Target, asparagine synthetase from Gammaproteobacteria: MSRVHYFLIPFLIQLAACQTLGEHTRAESLENILRSYEASIRWTSGQQAYNFLPPDHKDKEYKPVSKNIRVTHYEVVQGPTMLGEDKAIQTAVIQYVLQDSQILKEIIDKQEWRYDEEGEVWHLYSPVPTFN

Starting minibinder: NLLEFIKSIEDEDEREFYNFLYYLLKPKYSKFRKKVKGMNDEEIEKLFRKKMKGQFPLFIEAAKELGIKDFTEEEIVKFYVKLVKEKEQ

The two are predicted to dock like this:
């Protein structure tokens, strides 16, 4: 009787440890990267968003962001939605102000993300939005 | 590890800022990752400062607006060196 109880307790402790390791799932990795991408849009007016592109896209797609642009709002309105294990999509609404005229503008940013198995990281495969 | 350090930060704005830096600066392709693993700290610092030339003020100003005290170019560089030398999980 008592020996059966002792075996069950250590087994349950090991199961809890395995569940903690699952917090590093591919979906959790995506969630963390999407928060960092949002911050790159909000805190650097998109200047640092190009760092999320695949390495072979980054230099070809880079565009300087005008100092006249200030991002005021970022809201995910759809997703993130996983498409299998290696793709995700989401849509964000981004509001920004032209500082010289105080004109408020809005863009819809449809994002595609792909998981790089070798790098173990998500990359942005849609364009970084241009703020005009 | 560096992620556990970030999770332990009490101030929410500071925690989110370091989380932003972590996922922004994490090496994103295997060839570059292999290159930096063979470098010492001084070589990594030199490479990163060259890559980031002119961009450090963006991060310093963002940290200042978030109330993060004494965040400097040296802090970003030290963070990057720890980040690229950290073993992947």
């Amino acid at each position: 009787m008592s020996r059966v109880h002792y075996f069950l307790i250590p087994f349950l402790i090991q199961l809890a440890a395995c569940q903690t390791l699952g917090e590093h799932t591919r979906a959790e990795s995506l969630e963390n990267i999407l928060r960092s991408y949002e911050a790159s849009i909000r805190w650097t007016s998109g200047q640092q968003a190009y760092n999320f592109l695949p390495p072979d896209h980054k230099d070809k797609e880079y565009k300087p962001v005008s100092k006249n642009i200030r991002v005021t709002h970022y809201e995910v309105v759809q997703g993130p939605t996983m498409l299998g294990e290696d793709k995700a999509i989401q849509t964000a609404v981004i509001q920004y102000v032209l500082q010289d005229s105080q004109i408020l503008k809005e863009i819809i940013d449809k994002q595609e993300w792909r998981y790089d198995e070798e790098g173990e990281v998500w990359h942005l495969y849609s364009p970084v939005p241009t703020f005009n | 590890n560096l992620l556990e350090f970030i999770k332990s930060i009490e101030d929410e704005d500071e925690r989110e800022f370091y989380n932003f830096l972590y996922y922004l600066l994490k090496p994103k392709y295997s060839k570059f990752r292999k290159k930096v693993k063979g470098m010492n700290d001084e070589e990594i610092e030199k490479l990163f400062r060259k890559k980031m030339k002119g961009q450090f003020p963006l991060f310093i100003e963002a940290a200042k607006e978030l109330g993060i005290k004494d965040f400097t170019e040296e802090e970003i560089v030290k963070f990057y060196v720890k980040l690229v030398k950290e073993k992947e999980q």

The site is a mostly helical surface of the target, running through Asn32, Arg35, Ser36, Trp43, Gln48 and Phe52, bordered by loops and a strand around Val121. The binder meets it mainly with helices 2 and 4. All structures and outcomes here come from computation, and none has been measured.

## Serine at 17

What happens on changing the binder's phenylalanine 17 to serine? Predicted affinity falls sharply. Phe17, on helix 2, rests against the target's Trp43, and the variant cannot be placed with confidence. A small hydroxyl is probably a poor substitute for a ring beside tryptophan's broad face.

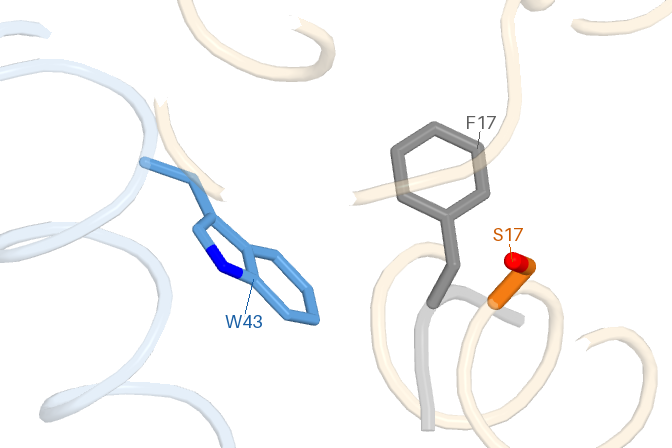
Phenylalanine 17 to serine on the earlier pose, with the old side chain gray, the new one orange and the target's Trp43 blue. The close-ups each come from a single predicted structure, whose polar contacts are dashed; the text follows the consensus of the predictions, so the two can differ.

## Leucine at 17

What about phenylalanine 17 to leucine? Predicted affinity falls, and again no reliable pose emerges. Leucine is hydrophobic and does less harm than serine, but the target's Trp43 seems to prefer the larger, flat surface of Phe17, which stays.

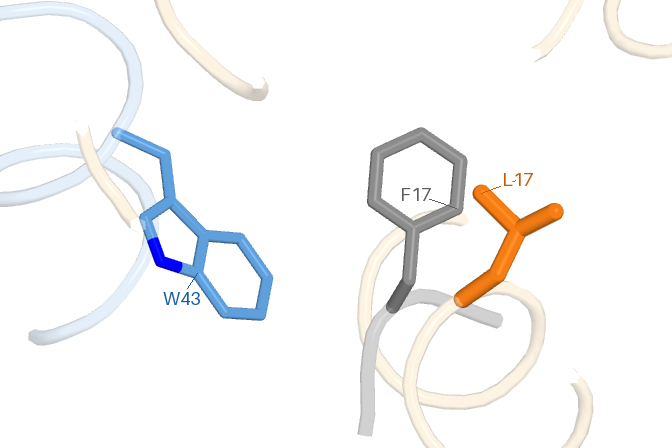
Phenylalanine 17 to leucine on the earlier pose, beside the target's Trp43.

## Aspartate at 59

How does the binder respond to changing phenylalanine 59 to aspartate? The result is a drop in predicted affinity. Phe59, on helix 4, lies against the target's Gln48, whereas the variant's placement is uncertain. A short, charged side chain presumably cannot supply the same packing.

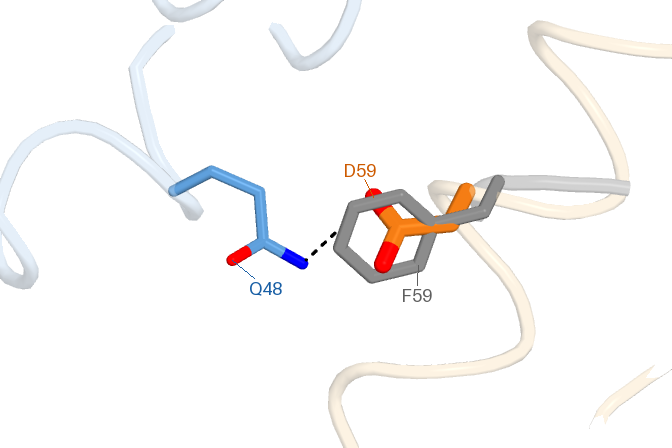
Phenylalanine 59 to aspartate, near the target's Gln48.

## Phenylalanine at 24

What follows from changing leucine 24 to phenylalanine? Predicted affinity falls steeply. Leu24, on helix 2, nestles against the target's Gln48, Asn51 and Phe52. The variant has no trustworthy pose, so crowding by the rigid ring is only a plausible explanation.

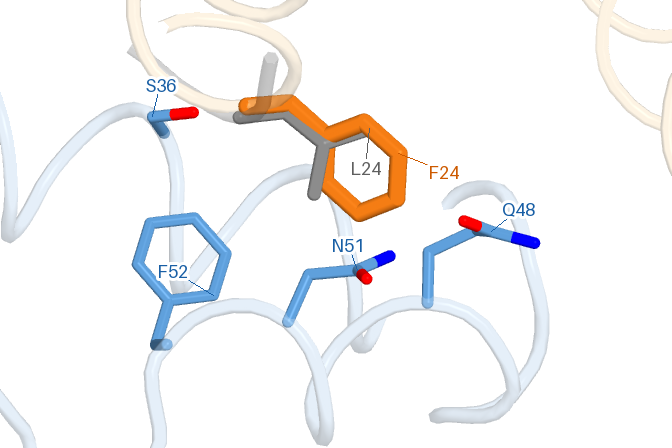
Leucine 24 to phenylalanine on the earlier pose, with the target's Ser36, Gln48, Asn51 and Phe52.

## Serine at 27

What does changing proline 27 to serine do? Predicted affinity rises sharply, and this variant becomes the working design. Pro27 has no steady contact with the target, while Ser27 touches its Phe52. The pose shifts: the binder's Asn19 gains a hydrogen bond to the backbone of the target's Asn32, and its Tyr23 gains one to the target's Glu23. Some contacts with the target's Pro55, Glu118 and Val121 go. Proline cannot donate a backbone hydrogen bond, so removing it may let helix 2 settle more favorably.

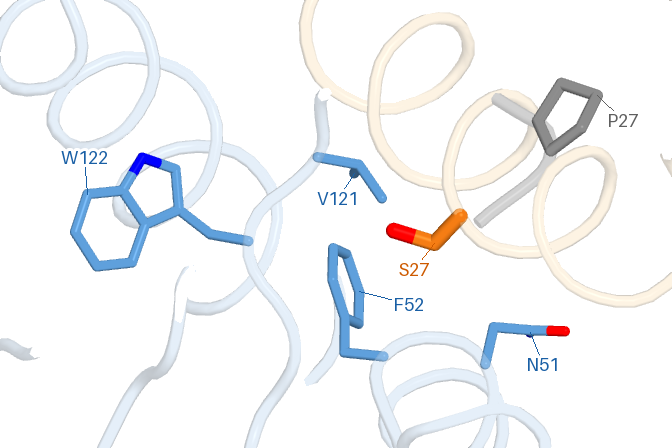
Proline 27 to serine, the old binder laid onto the new pose, with the target's Asn51, Phe52, Val121 and Trp122.

## Leucine at 20

How does changing phenylalanine 20 to leucine turn out? Predicted affinity falls. Phe20, on helix 2, covers the target's Ser36, Ala39, Ser40 and Trp43. Leu20 keeps the backbone hydrogen bond to Ser36 and packs against Arg35, Ala39 and Trp43, but the pose moves and the binder's Tyr23 leaves the target's Glu23. A ring appears to fill this patch better.

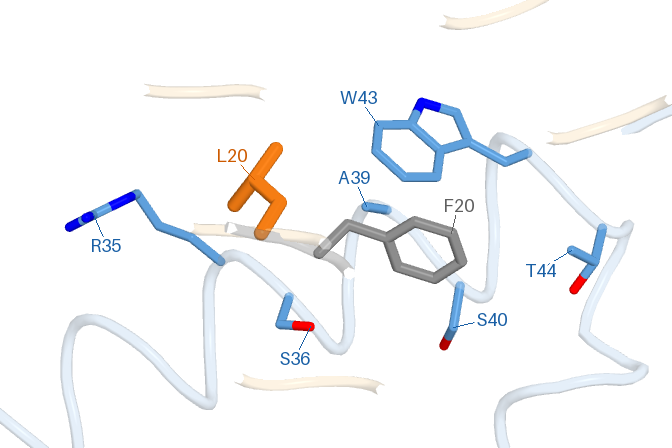
Phenylalanine 20 to leucine, with the target's Arg35, Ser36, Ala39, Ser40, Trp43 and Thr44.

## Arginine at 19

What is the effect of changing asparagine 19 to arginine? There is a large fall in predicted affinity. Asn19, on helix 2, hydrogen bonds to the target's Arg35 and to the backbone of Asn32. Arg19 still bonds to Asn32, but brings a positive charge close to Arg35, probably trading attraction for repulsion.

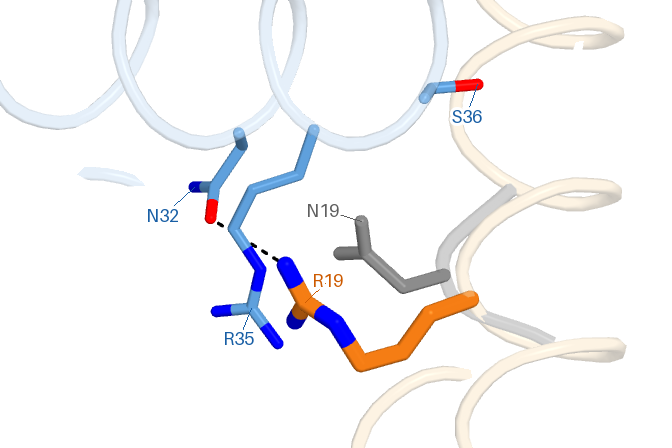
Asparagine 19 to arginine, with the target's Asn32, Arg35 and Ser36.

## Threonine at 19

And asparagine 19 to threonine? Predicted affinity again falls a long way. Thr19 only grazes the target's Arg35 and Ser36, making none of asparagine's hydrogen bonds, and the salt bridge from the binder's Glu16 to Arg35 disappears. Avoiding positive charge is thus not enough: the amide's reach and geometry seem to matter.

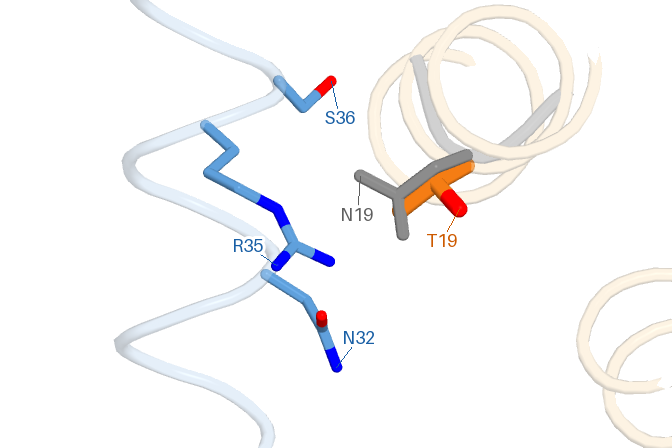
Asparagine 19 to threonine, with the target's Asn32, Arg35 and Ser36.

## Glutamate at 31

Where does changing lysine 31 to glutamate lead? Predicted affinity drops heavily. Lys31, on helix 2, hydrogen bonds to the backbone of the target's Tyr50, Asn51 and Leu53, whereas Glu31 retains only the packing against Pro55. Lysine can donate to backbone carbonyls and a carboxylate cannot, which likely explains the loss. A new salt bridge from the binder's Lys34 to the target's Glu118 does not compensate.

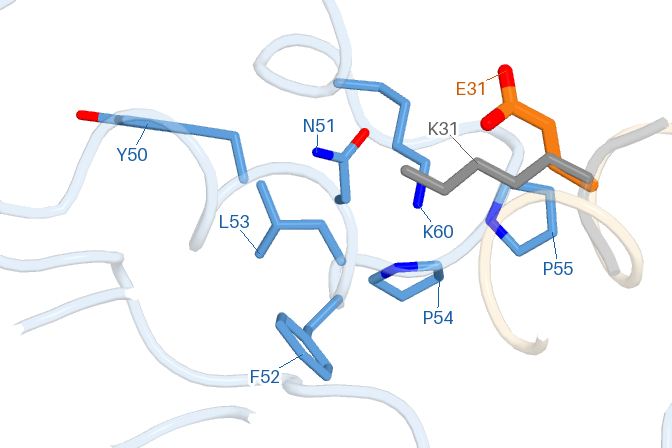
Lysine 31 to glutamate, with the target's Tyr50 through Pro55 and Lys60.

## Phenylalanine at 24, with Ser27

How does changing leucine 24 to phenylalanine fare with Ser27 present? Once more, predicted affinity falls steeply. Phe24 reaches the target's Gln48 and Asn51 but loses Phe52. The pose shifts, separating the binder's Phe17 from Trp43 and its Tyr23 from Glu23, though new bonds form elsewhere. The ring seems too bulky for leucine's niche.

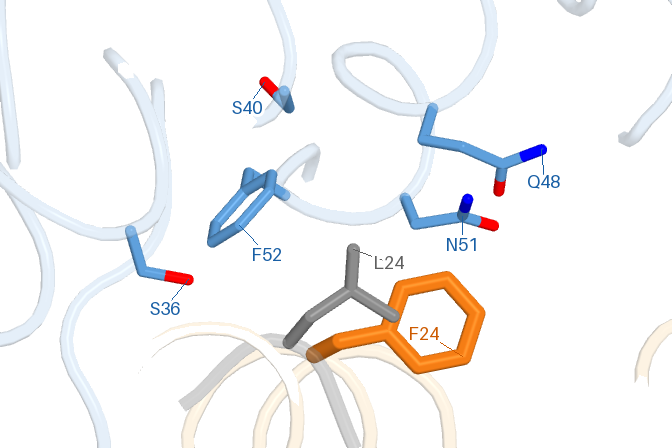
Leucine 24 to phenylalanine, with the target's Ser36, Ser40, Gln48, Asn51 and Phe52.

## Arginine at 66

What comes of changing leucine 66 to arginine? Predicted affinity rises, and Arg66 joins Ser27 in the working design. Both side chains, on helix 4, pack against the target's Trp43, so the contacts alone do not explain the gain. Arginine's positive, flat tip may interact favorably with the aromatic ring.

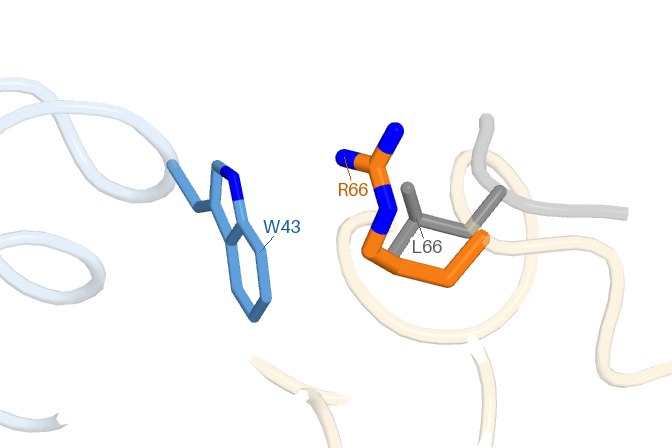
Leucine 66 to arginine, beside the target's Trp43.

## Aspartate at 55

What happens on changing glutamine 55 to aspartate? Predicted affinity falls markedly. Gln55, on helix 4, hydrogen bonds to the target's Gln48 and leans on Tyr62, while Asp55 holds no lasting contact. The binder's Phe17 also loses the target's Trp43. Aspartate is shorter and lacks the amide's hydrogen bond donor, and either could be responsible.

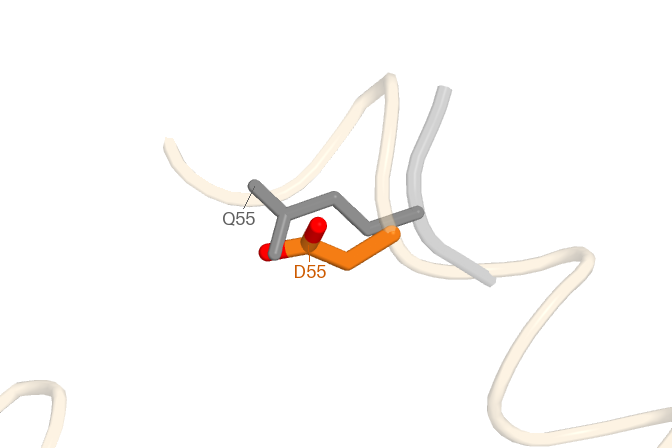
Glutamine 55 to aspartate, the old binder laid onto the new pose, with no target residue near enough to draw.

## Asparagine at 23

How does the design take changing tyrosine 23 to asparagine? A large drop in predicted affinity follows. Tyr23, on helix 2, hydrogen bonds to the target's Glu23 and Asn32 and packs against them and Ile33. Asn23 bonds to Ser36 and the Asn32 backbone but misses Glu23, and in the shifted pose the binder's Phe17 leaves Trp43. New hydrogen bonds apparently cannot replace tyrosine's reach and surface.

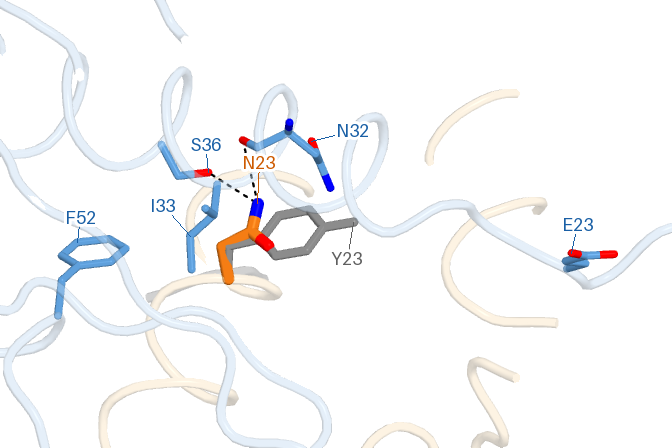
Tyrosine 23 to asparagine, with the target's Glu23, Asn32, Ile33, Ser36 and Phe52.

## Tyrosine at 20

What about changing phenylalanine 20 to tyrosine? Predicted affinity stays about level. Tyr20 preserves the ring's contacts with the target's Ser36, Ala39, Ser40 and Trp43 and adds a hydrogen bond to Gln48. That bond may merely repay the cost of taking a hydroxyl out of water. The working design keeps Phe20.

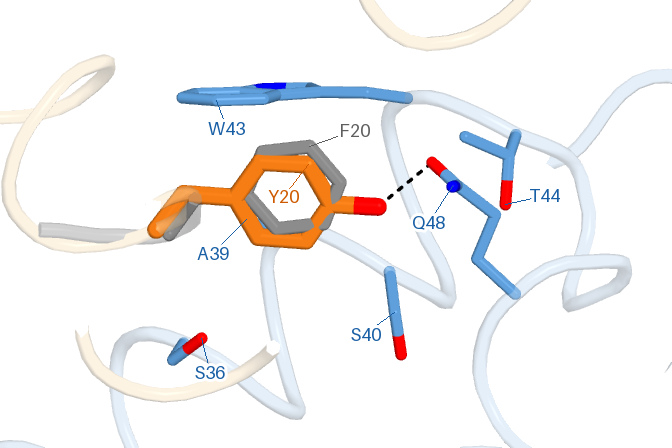
Phenylalanine 20 to tyrosine, with the target's Ser36, Ala39, Ser40, Trp43, Thr44 and Gln48.

## Leucine at 49

What does changing arginine 49 to leucine do? Predicted affinity falls sharply. Neither side chain, on helix 3, steadily touches the target, so the contacts offer no explanation. An effect on the binder's own fold or overall charge is possible.

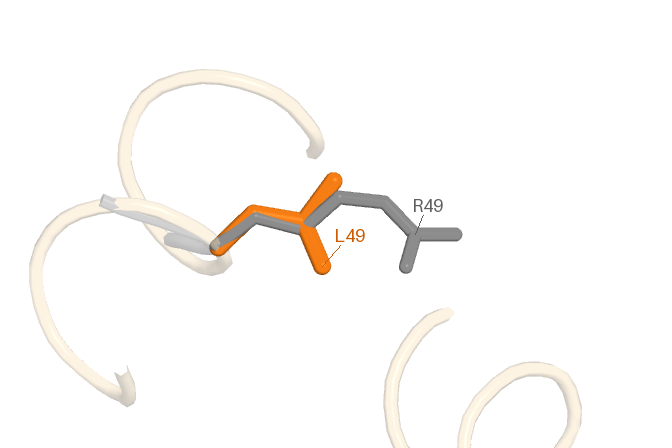
Arginine 49 to leucine, with no target residue near enough to draw.

## Isoleucine at 24

What results from changing leucine 24 to isoleucine? Predicted affinity is essentially unchanged. Like leucine, Ile24 packs against the target's Gln48, Asn51 and Phe52, with some contacts gained and lost nearby. The niche seems to accept either aliphatic shape at this size. Leu24 stays.

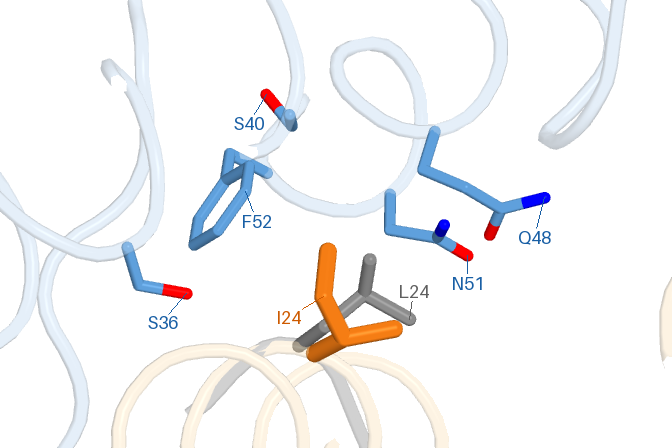
Leucine 24 to isoleucine, with the target's Ser36, Ser40, Gln48, Asn51 and Phe52.

## The resulting design

The best design carries proline 27 to serine and leucine 66 to arginine. Its predicted affinity is far above that of the start, and its interface is modelled with confidence.

Final sequence: NLLEFIKSIEDEDEREFYNFLYYLLKSKYSKFRKKVKGMNDEEIEKLFRKKMKGQFPLFIEAAKERGIKDFTEEEIVKFYVKLVKEKEQ

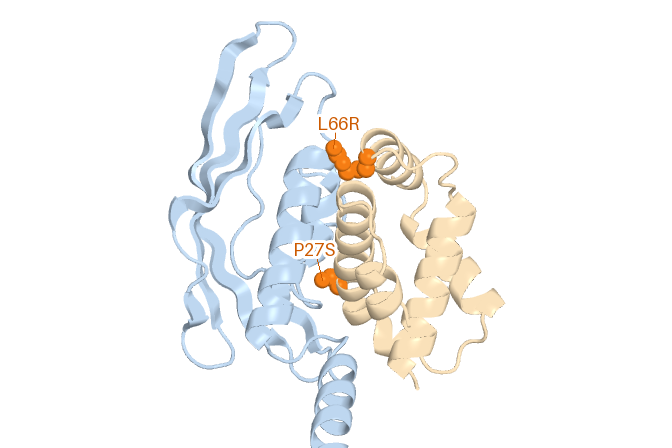
The final complex, with the target pale blue, the binder pale orange and the changed side chains as orange spheres.

## What this target wants

The predictions favor a binder whose helix 2 carries most of the interface: phenylalanine at 17 against the target's Trp43, phenylalanine or tyrosine at 20, and leucine or isoleucine at 24. They favor Asn19 for the target's Asn32 and Arg35, Tyr23 for its Glu23, Lys31 for the backbone around its Asn51, and serine over proline at 27. On helix 4, they favor Gln55 and Phe59 beside the target's Gln48, and arginine at 66 against its Trp43.

They argue against shrinking the binder's rings at 17, 20, 23 and 59, putting phenylalanine at 24 or arginine or threonine at 19, and introducing acidic side chains at 31, 55 or 59. They also favor keeping the binder's Arg49, even though it makes no steady contact with the target.